# Designing a nanobody against MntR

How do you grip a helical surface that mixes charged side chains with small greasy patches? A binder has to cover the nonpolar parts without burying a charge that lacks a partner. That is the problem at this site on MntR, a bacterial transcriptional regulator. All structures and binding outcomes here are computed, and none has been measured.

The target: MTRPPAAHRPDEGVDAEIHAEAHHKTREARRTELVEDYVELIAELIDRDGEARQVEIARRLGVAQPTVAKMLKRLSEDGLVHQRPYRGIFLTEAGHRLAEACHSRHEIVEAFLRAIGVSDAVARHDAEGIEHHVSQETLDAFARHVAAQVN

The starting nanobody: QVQLQESGGGSVQPGGSLTLSCAASGYTFNRLSMGWFRQAPGKENEGVAAISSFNGFPTYADSVKGRFTISRDNAKDTVYLRMNSLKPEDTAIYYCASGFLFGDFNFVVVYWGQGTQVTVSS

Predicted complex (target, then binder):
């Protein structure tokens, strides 16, 4: 298949720049998702166990403790957690608000999927896959749809 | 269908206390976050306090912080608003709400109660 007269070549500067930007955005999305996963898990552990410990975080996420330690330092620098030597991990007020927002995101997506006829088990599963990838505009629309359906 | 039933409203003198309760029934899905809104005569509806369905973390409007306490009894599906040091400006109809809470008071209400009057006479 021949290209149009302005045919594109491999390794053109414009193509490389577009490719690099796409990789940058993918890495940013993964970082954001990872931060949210940590904060949600920390909030869950505090709520259920009264404490969040680095060992349990590592076990739940399936990663090595040094990996968890590096992320906790980043979360502390971002103002989302407090870390005390030998005492465990606590959320700041900002951390609690982020955990709450992440939970609401999951609940909204799941509720919307059920409202359009998806079964309970499938909606829960699919919400896990979707929740980190929707914009706030979309979430607000989902929430309004759910609210309108029950009223 | 979810129903929200408020109780505990009434009249008190400035400096007095009241506790509002709101019992929720009829949930067919997961429990939602709950909170209280109020509307004073001639004013717009404003958020007072909310409590997360997820981790029980409370949020308060600045005007009530330190004076009001929200709490939730998950076994009874009931939320309470303990109001201390009441002022005439706290006079309003107080509405229980249940819905989706996105951080501070970004609260998309799904269910409203019918309201209960709180009057603080000077």
């Amino acid at each position: 298949m021949t290209r149009p007269p302005a045919a594109h070549r491999p390794d053109e500067g414009v193509d490389a720049e577009i490719h690099a930007e796409a990789h940058h955005k993918t890495r940013e999305a993964r970082r954001t998702e990872l931060v949210e996963d940590y904060v949600e898990l920390i909030a869950e552990l505090i709520d259920r166990d009264g404490e969040a410990r680095q060992v349990e975080i590592a076990r739940r996420l399936g990663v090595a403790q040094p990996t968890v330690a590096k992320m906790l330092k980043r979360l502390s620098e971002d103002g989302l957690v407090h870390q005390r030597p030998y005492r465990g991990i606590f959320l700041t007020e900002a951390g609690h608000r982020l955990a709450e927002a992440c939970h609401s995101r999951h609940e909204i997506v799941e509720a919307f999927l059920r409202a359009i006829g998806v079964s309970d088990a499938v909606a829960r599963h699919d919400a896990e896959g979707i929740e980190h990838h929707v914009s706030q505009e979309t979430l607000d629309a989902f929430a309004r749809h759910v609210a309108a359906q029950v009223n | 269908q979810v129903q929200l039933q408020e109780s505990g409203g009434g009249s008190v003198q400035p400096g007095g206390s009241l506790t509002l309760s709101c019992a929720a029934s009829g949930y067919t899905f997961n429990r939602l976050s709950m909170g209280w809104f109020r509307q004073a005569p001639g004013k717009e509806n404003e958020g007072v306090a909310a409590i997360s369905s997820f981790n029980g973390f409370p949020t308060y409007a600045d005007s009530v912080k330190g004076r009001f306490t929200i709490s939730r009894d998950n076994a009874k599906d009931t939320v309470y608003l303990r109001m201390n040091s009441l002022k005439p400006e706290d006079t309003a109809i107080y509405y229980c709400a249940s819905g989706f809470l996105f951080g501070d008071f970004n609260f998309v209400v799904v269910y409203w109660g019918q309201g209960t009057q709180v009057t603080v006479s000077s």

Numbering runs sequentially along each chain, with no antibody scheme. Edits are always to the binder, and each design builds on the best design so far, initially the starting nanobody.

1. Q: In CDR2, F54 rests on target A43, A99 and H103, and F57 on target E93 and H96. Is F54L/F57Y predicted to be better, worse or a tie? A: A tie, so the starting design stays. L54 keeps A99 and H103, while Y57 keeps H96. Leucine appears to supply enough nonpolar surface at 54.

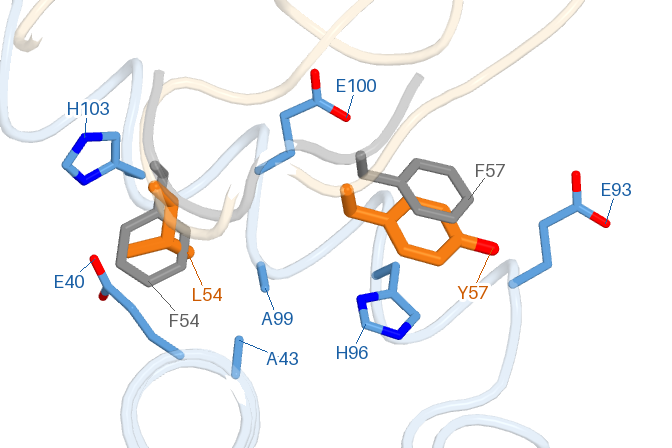
F54L/F57Y near target A43, H96, A99 and H103, with old side chains gray, new ones orange and target residues blue. The close-ups each come from a single predicted structure, whose polar contacts are dashed; the text goes by what most predictions agree on, which may be fewer bonds.

2. Q: CDR1's N30 hydrogen-bonds to target E107. In CDR3, F100, L101 and F102 cover target E100, S104, E107 and I108. Does N30K/F100M/L101H/F102Y retain, exceed or fall short of the starting design's predicted binding? A: It falls short and is dropped. The model cannot place it reliably. Reworking three neighboring hydrophobic residues may be too disruptive, but no single edit can be blamed.

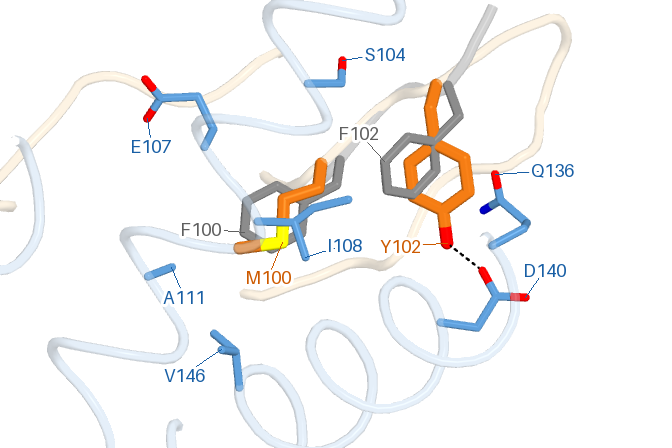
F100M and F102Y near target S104, E107 and I108.

3. Q: S52 hydrogen-bonds to target E100, while F54, F57 and F100 lie along the target's helices. After S52D/F54Y/F57H/F100D, how well is the binder expected to bind? A: Probably far less well, with no dependable pose, so it is discarded. The aspartates would sit near target E100 and E107, making charge repulsion a plausible cause.

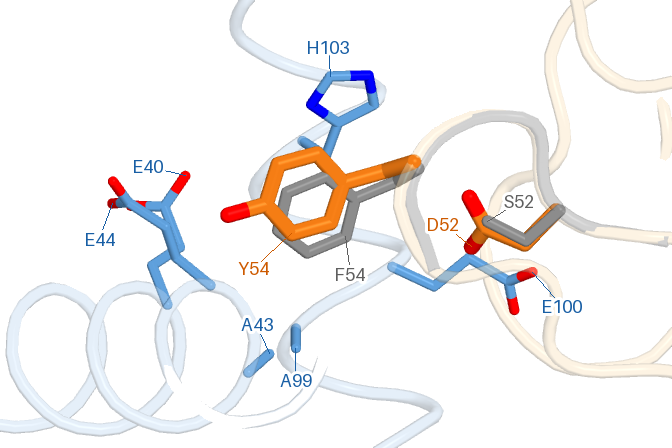
S52D and F54Y, laid onto the earlier pose, near target A43, E100 and H103.

4. Q: N30 bonds to target E107, and F102 leans on target S104 and I108. Which prediction fits N30D/F102I: better, worse or tie? A: Tie, and nothing is carried forward. D30 has no lasting contact, and I102 keeps only target I108. Neither the N30 bond nor a ring at 102 seems essential.

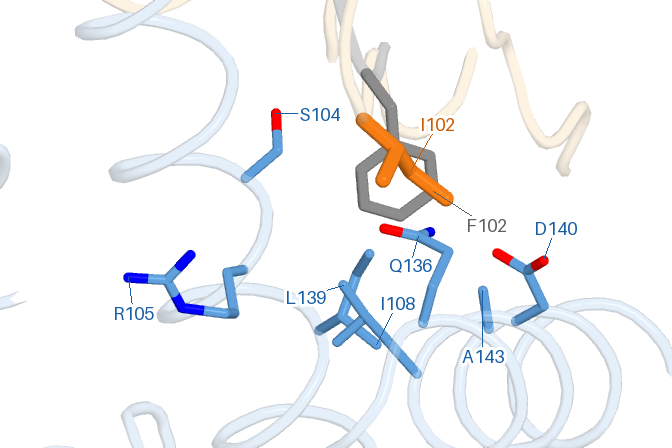
F102I near target S104 and I108.

5. Q: S52 meets target E100, F100 and F102 share target I108, and G103 grazes target R97 and A101. Does S52T/F100D/F102W/G103A match, beat or trail the starting design in predicted binding? A: It trails and is set aside. Its placement is uncertain. F100D again puts a carboxylate near a glutamate and an isoleucine, a likely penalty, though three other edits come with it.

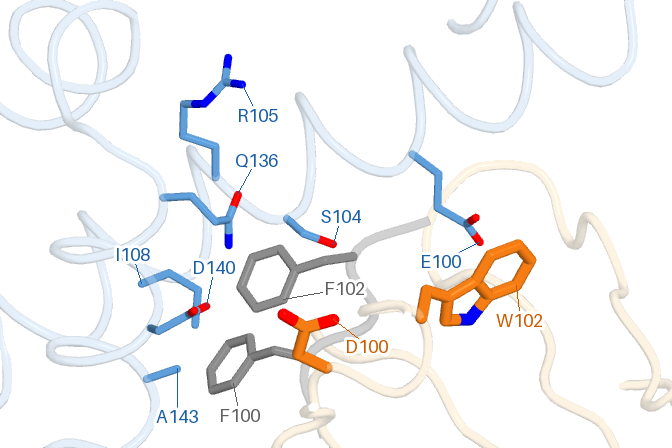
F100D and F102W, laid onto the earlier pose, near target S104 and I108.

6. Q: F54 and F57 cover the target patch around H96 and A99, while F100 and F102 flank target I108. How does modelled binding change with F54L/F57Y/F100Y/F102M? A: It probably improves, making this the best design so far. L54 keeps all of F54's partners, Y57 rests on target H96, and Y100 on target E107 and I108. M102 makes only light contact. Binder N30 loses its bond, but binder R31 gains salt bridges to target E107 and E110, despite nearing target R114. Since F54L/F57Y alone ties, the CDR3 edits probably contribute.

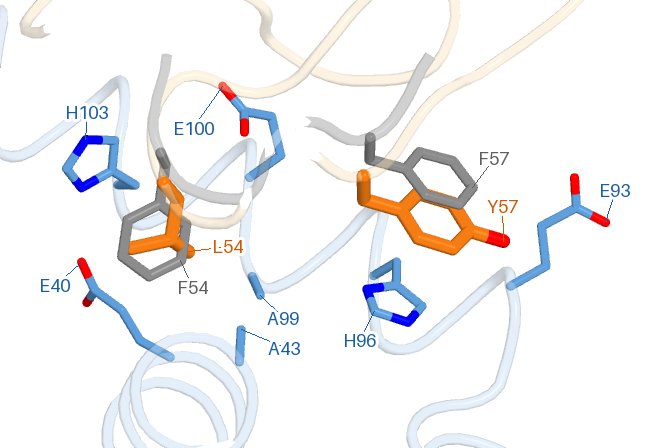
F54L/F57Y near target A43, H96, A99 and H103.

7. Q: G56 has no regular target partner, and Y111 lies against target V150. Is the forecast for G56H/Y111V better, worse or a tie? A: A tie, so design 6 stays. H56 brushes target D47 and V111 loses contact. Binder V2 now covers target V150, which may compensate.

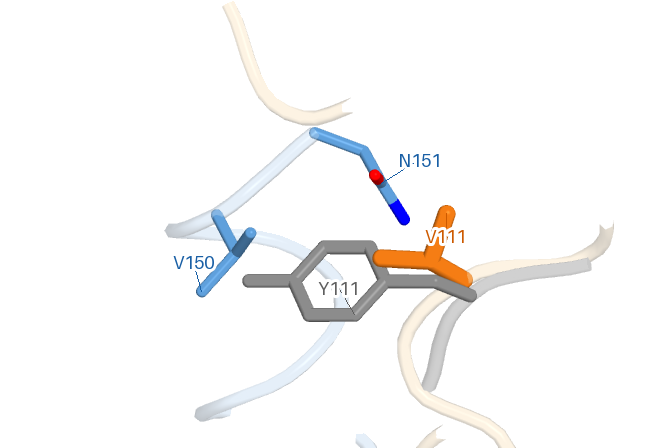
Y111V near target V150 and N151.

8. Q: S53 and N55 hydrogen-bond to target H103 and H96, respectively. Does S53L/N55K retain, exceed or fall short of design 6's computed binding? A: It falls short and is not kept. K55 gains a salt bridge to target D47 and contacts target E100, but both original hydrogen bonds go. Binder L54 also leaves target A43 and A99, and binder R31 loses target E110. The new charge pair apparently cannot repay those losses.

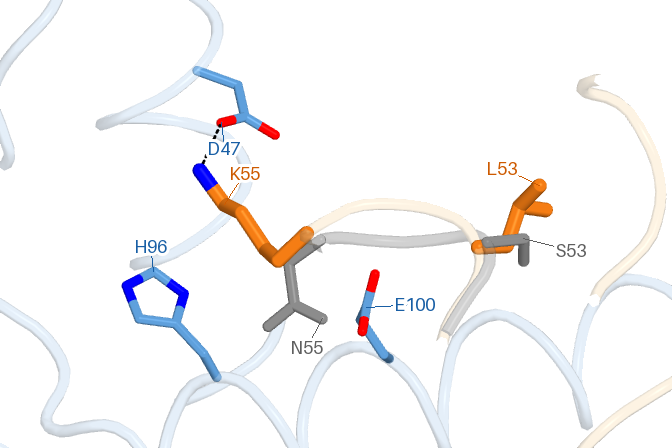
S53L/N55K near target D47, H96 and E100, with the old binder laid onto the new pose.

9. Q: Y100 sits on target E107 and I108. L101 presses on target E100 and makes a backbone hydrogen bond with target S104. After Y100N/L101V, how strong is predicted binding? A: Probably about as strong as before, so design 6 stands. The pose shifts: N100 moves to target A101 and S104, and V101 disengages. New backbone hydrogen bonds, from binder R31 to target H103 and binder S33 to target E100, may offset the lost packing.

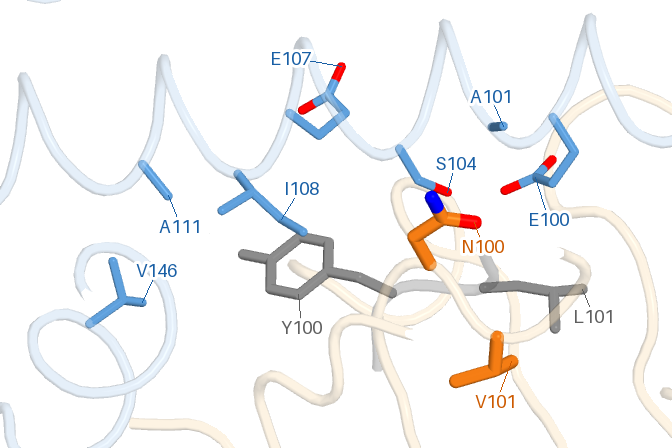
Y100N/L101V near target E100, A101, S104 and I108.

10. Q: Y100 covers target E107 and I108, while D104 here only skims target R97. Is Y100F/D104E modelled as better, worse or tied? A: Tied, and neither edit is kept. F100 adds target A143 and V146, E104 still only skims target R97, and binder R31 loses both salt bridges. Extra hydrophobic contact may balance the lost charge pairs.

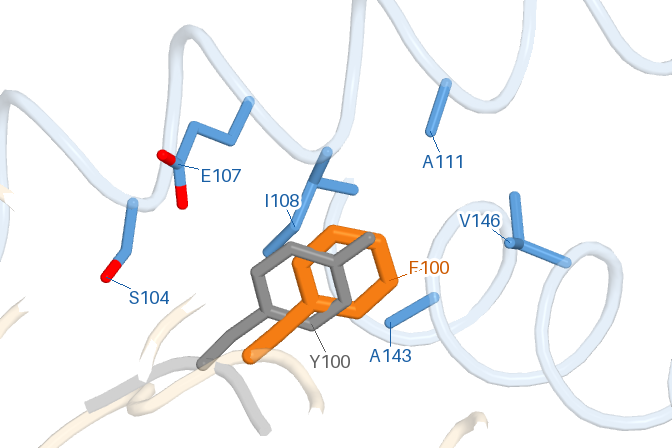
Y100F near target E107, I108, A143 and V146.

11. Q: S52 hydrogen-bonds to target E100, and CDR3's V108 touches target A143. Is S52N/V108I expected to equal, exceed or fall below design 6 in binding? A: It exceeds it and becomes the best design so far. Both positions keep their partners. Slightly larger side chains of similar chemistry may fit more snugly, though the contacts don't show which edit helps.

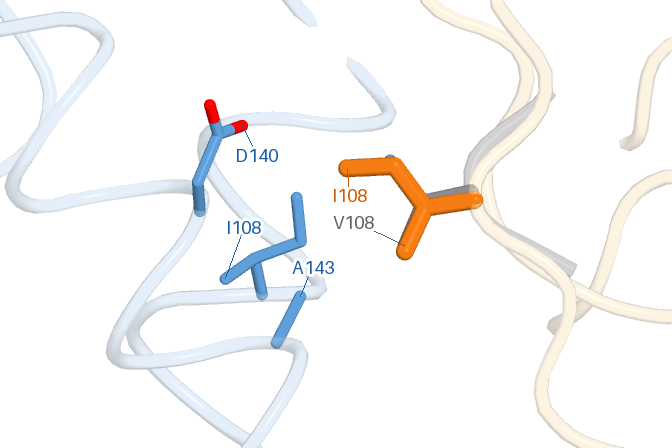
V108I near target I108, D140 and A143.

12. Q: Binder Y57, L101 and I108 rest on target H96, E100 and A143, respectively, while V109 has no stable contact. What happens to predicted binding after Y57L/L101I/I108L/V109T? A: It probably becomes much weaker, so design 11 stays. L57 and I101 keep their partners and T109 remains out of contact. Binder L108 leaves target A143 and only grazes target I108, Q136, L139 and D140. Side-chain shape may matter here, but the contacts hardly explain so large a drop.

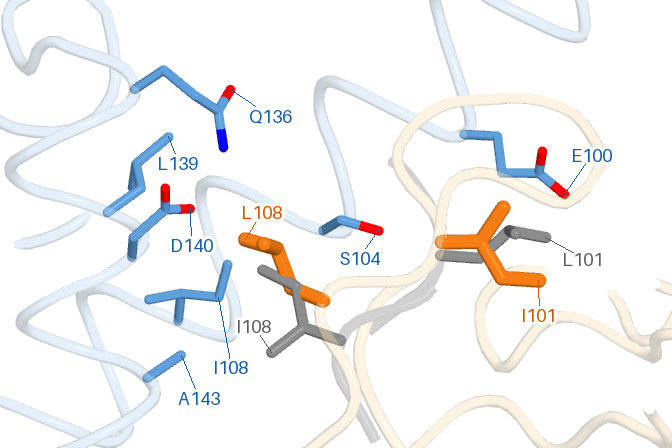
L101I and I108L near target E100, S104, D140 and A143.

13. Q: In design 11, R31 forms salt bridges with target E107 and E110, and D104 forms one with target R97. Better, worse or tie: what is predicted for R31V/D104Q? A: Much worse, and it is dropped. No convincing pose emerges. Removing charge pairs from two loops at once is a likely cause, though this design cannot separate them.

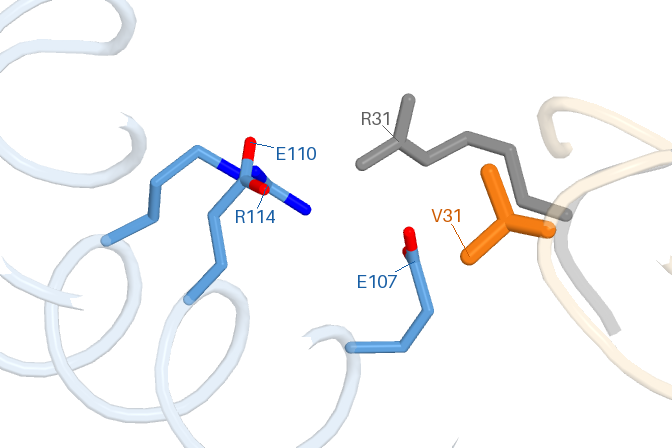
R31V, laid onto the earlier pose, near target E107, E110 and R114.

14. Q: S53 bonds to target H103, N55 touches target D47, Y57 lies on target H96, and Y100 on target E107 and I108. Does S53N/N55H/Y57F/Y100H retain, exceed or fall short of design 11's modelled binding? A: It falls far short and is discarded, with no trustworthy placement. Both designs that edit S53 and N55 lose ground, hinting that this turn is sensitive, although Y100H could also contribute.

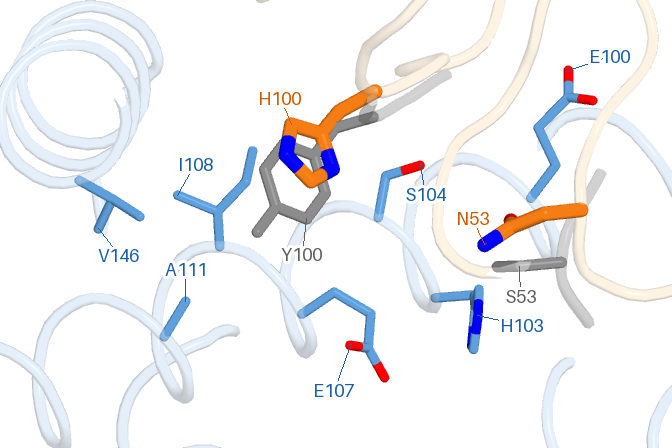
S53N and Y100H near target H103, E107 and I108.

15. Q: D104 pairs with target R97, and V110, also in CDR3, sits on target A147. After D104G/V110L, how well is the binder predicted to bind? A: Probably better than before, and both edits are kept. G104 gives up the salt bridge and only brushes target R97 and E100, while L110 stays on target A147. Leucine may cover that alanine more fully, or glycine may relax the loop. The R97 bridge looks dispensable, which makes R31V the likelier culprit in design 13.

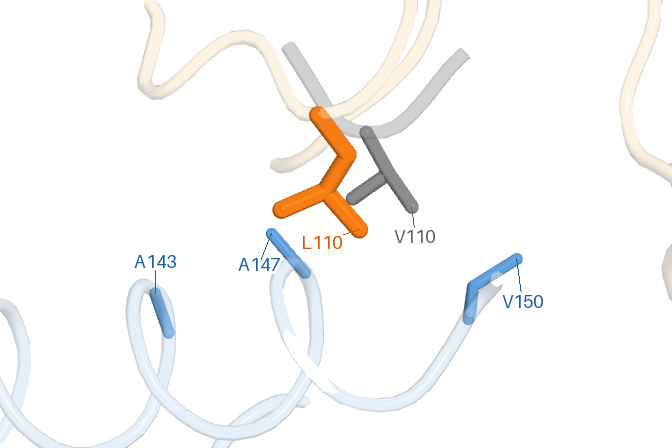
V110L near target A143, A147 and V150.

Design 15 is the best overall, carrying S52N/F54L/F57Y/F100Y/F102M/D104G/V108I/V110L. It is predicted to bind far better than the starting nanobody, with moderate confidence in the modelled interface.

The final sequence: QVQLQESGGGSVQPGGSLTLSCAASGYTFNRLSMGWFRQAPGKENEGVAAINSLNGYPTYADSVKGRFTISRDNAKDTVYLRMNSLKPEDTAIYYCASGYLMGGFNFIVLYWGQGTQVTVSS

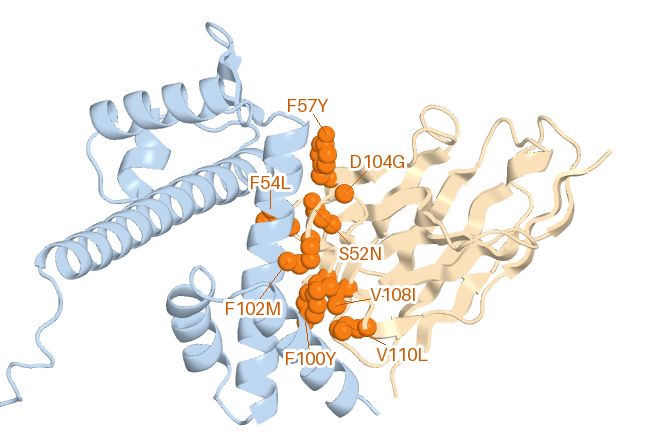
The final complex, with the target pale blue, the binder pale orange and side chains that differ from the start as orange spheres.

So what does MntR want? In CDR1, the predictions favor arginine at 31, facing target E107 and E110. In CDR2, they favor a neutral hydrogen-bonding residue at 52 for target E100, and small polar residues at 53 and 55. Leucine or phenylalanine at 54 suits target A43, A99 and H103, and an aromatic ring at 57 suits target H96.

In CDR3, they favor tyrosine or phenylalanine at 100 over target E107 and I108, although asparagine ties in a shifted pose. Leucine at 101 lies against target E100 and S104, position 102 accepts several nonpolar side chains, and 104 needs no charge. Isoleucine at 108 and leucine at 110 are the favored choices toward target A143 and A147.

The predictions argue against acids at 52 or 100, bulkier residues at 53 and 55, and removing both charges at 31 and 104. Every design combines edits, so each of these preferences is an inference.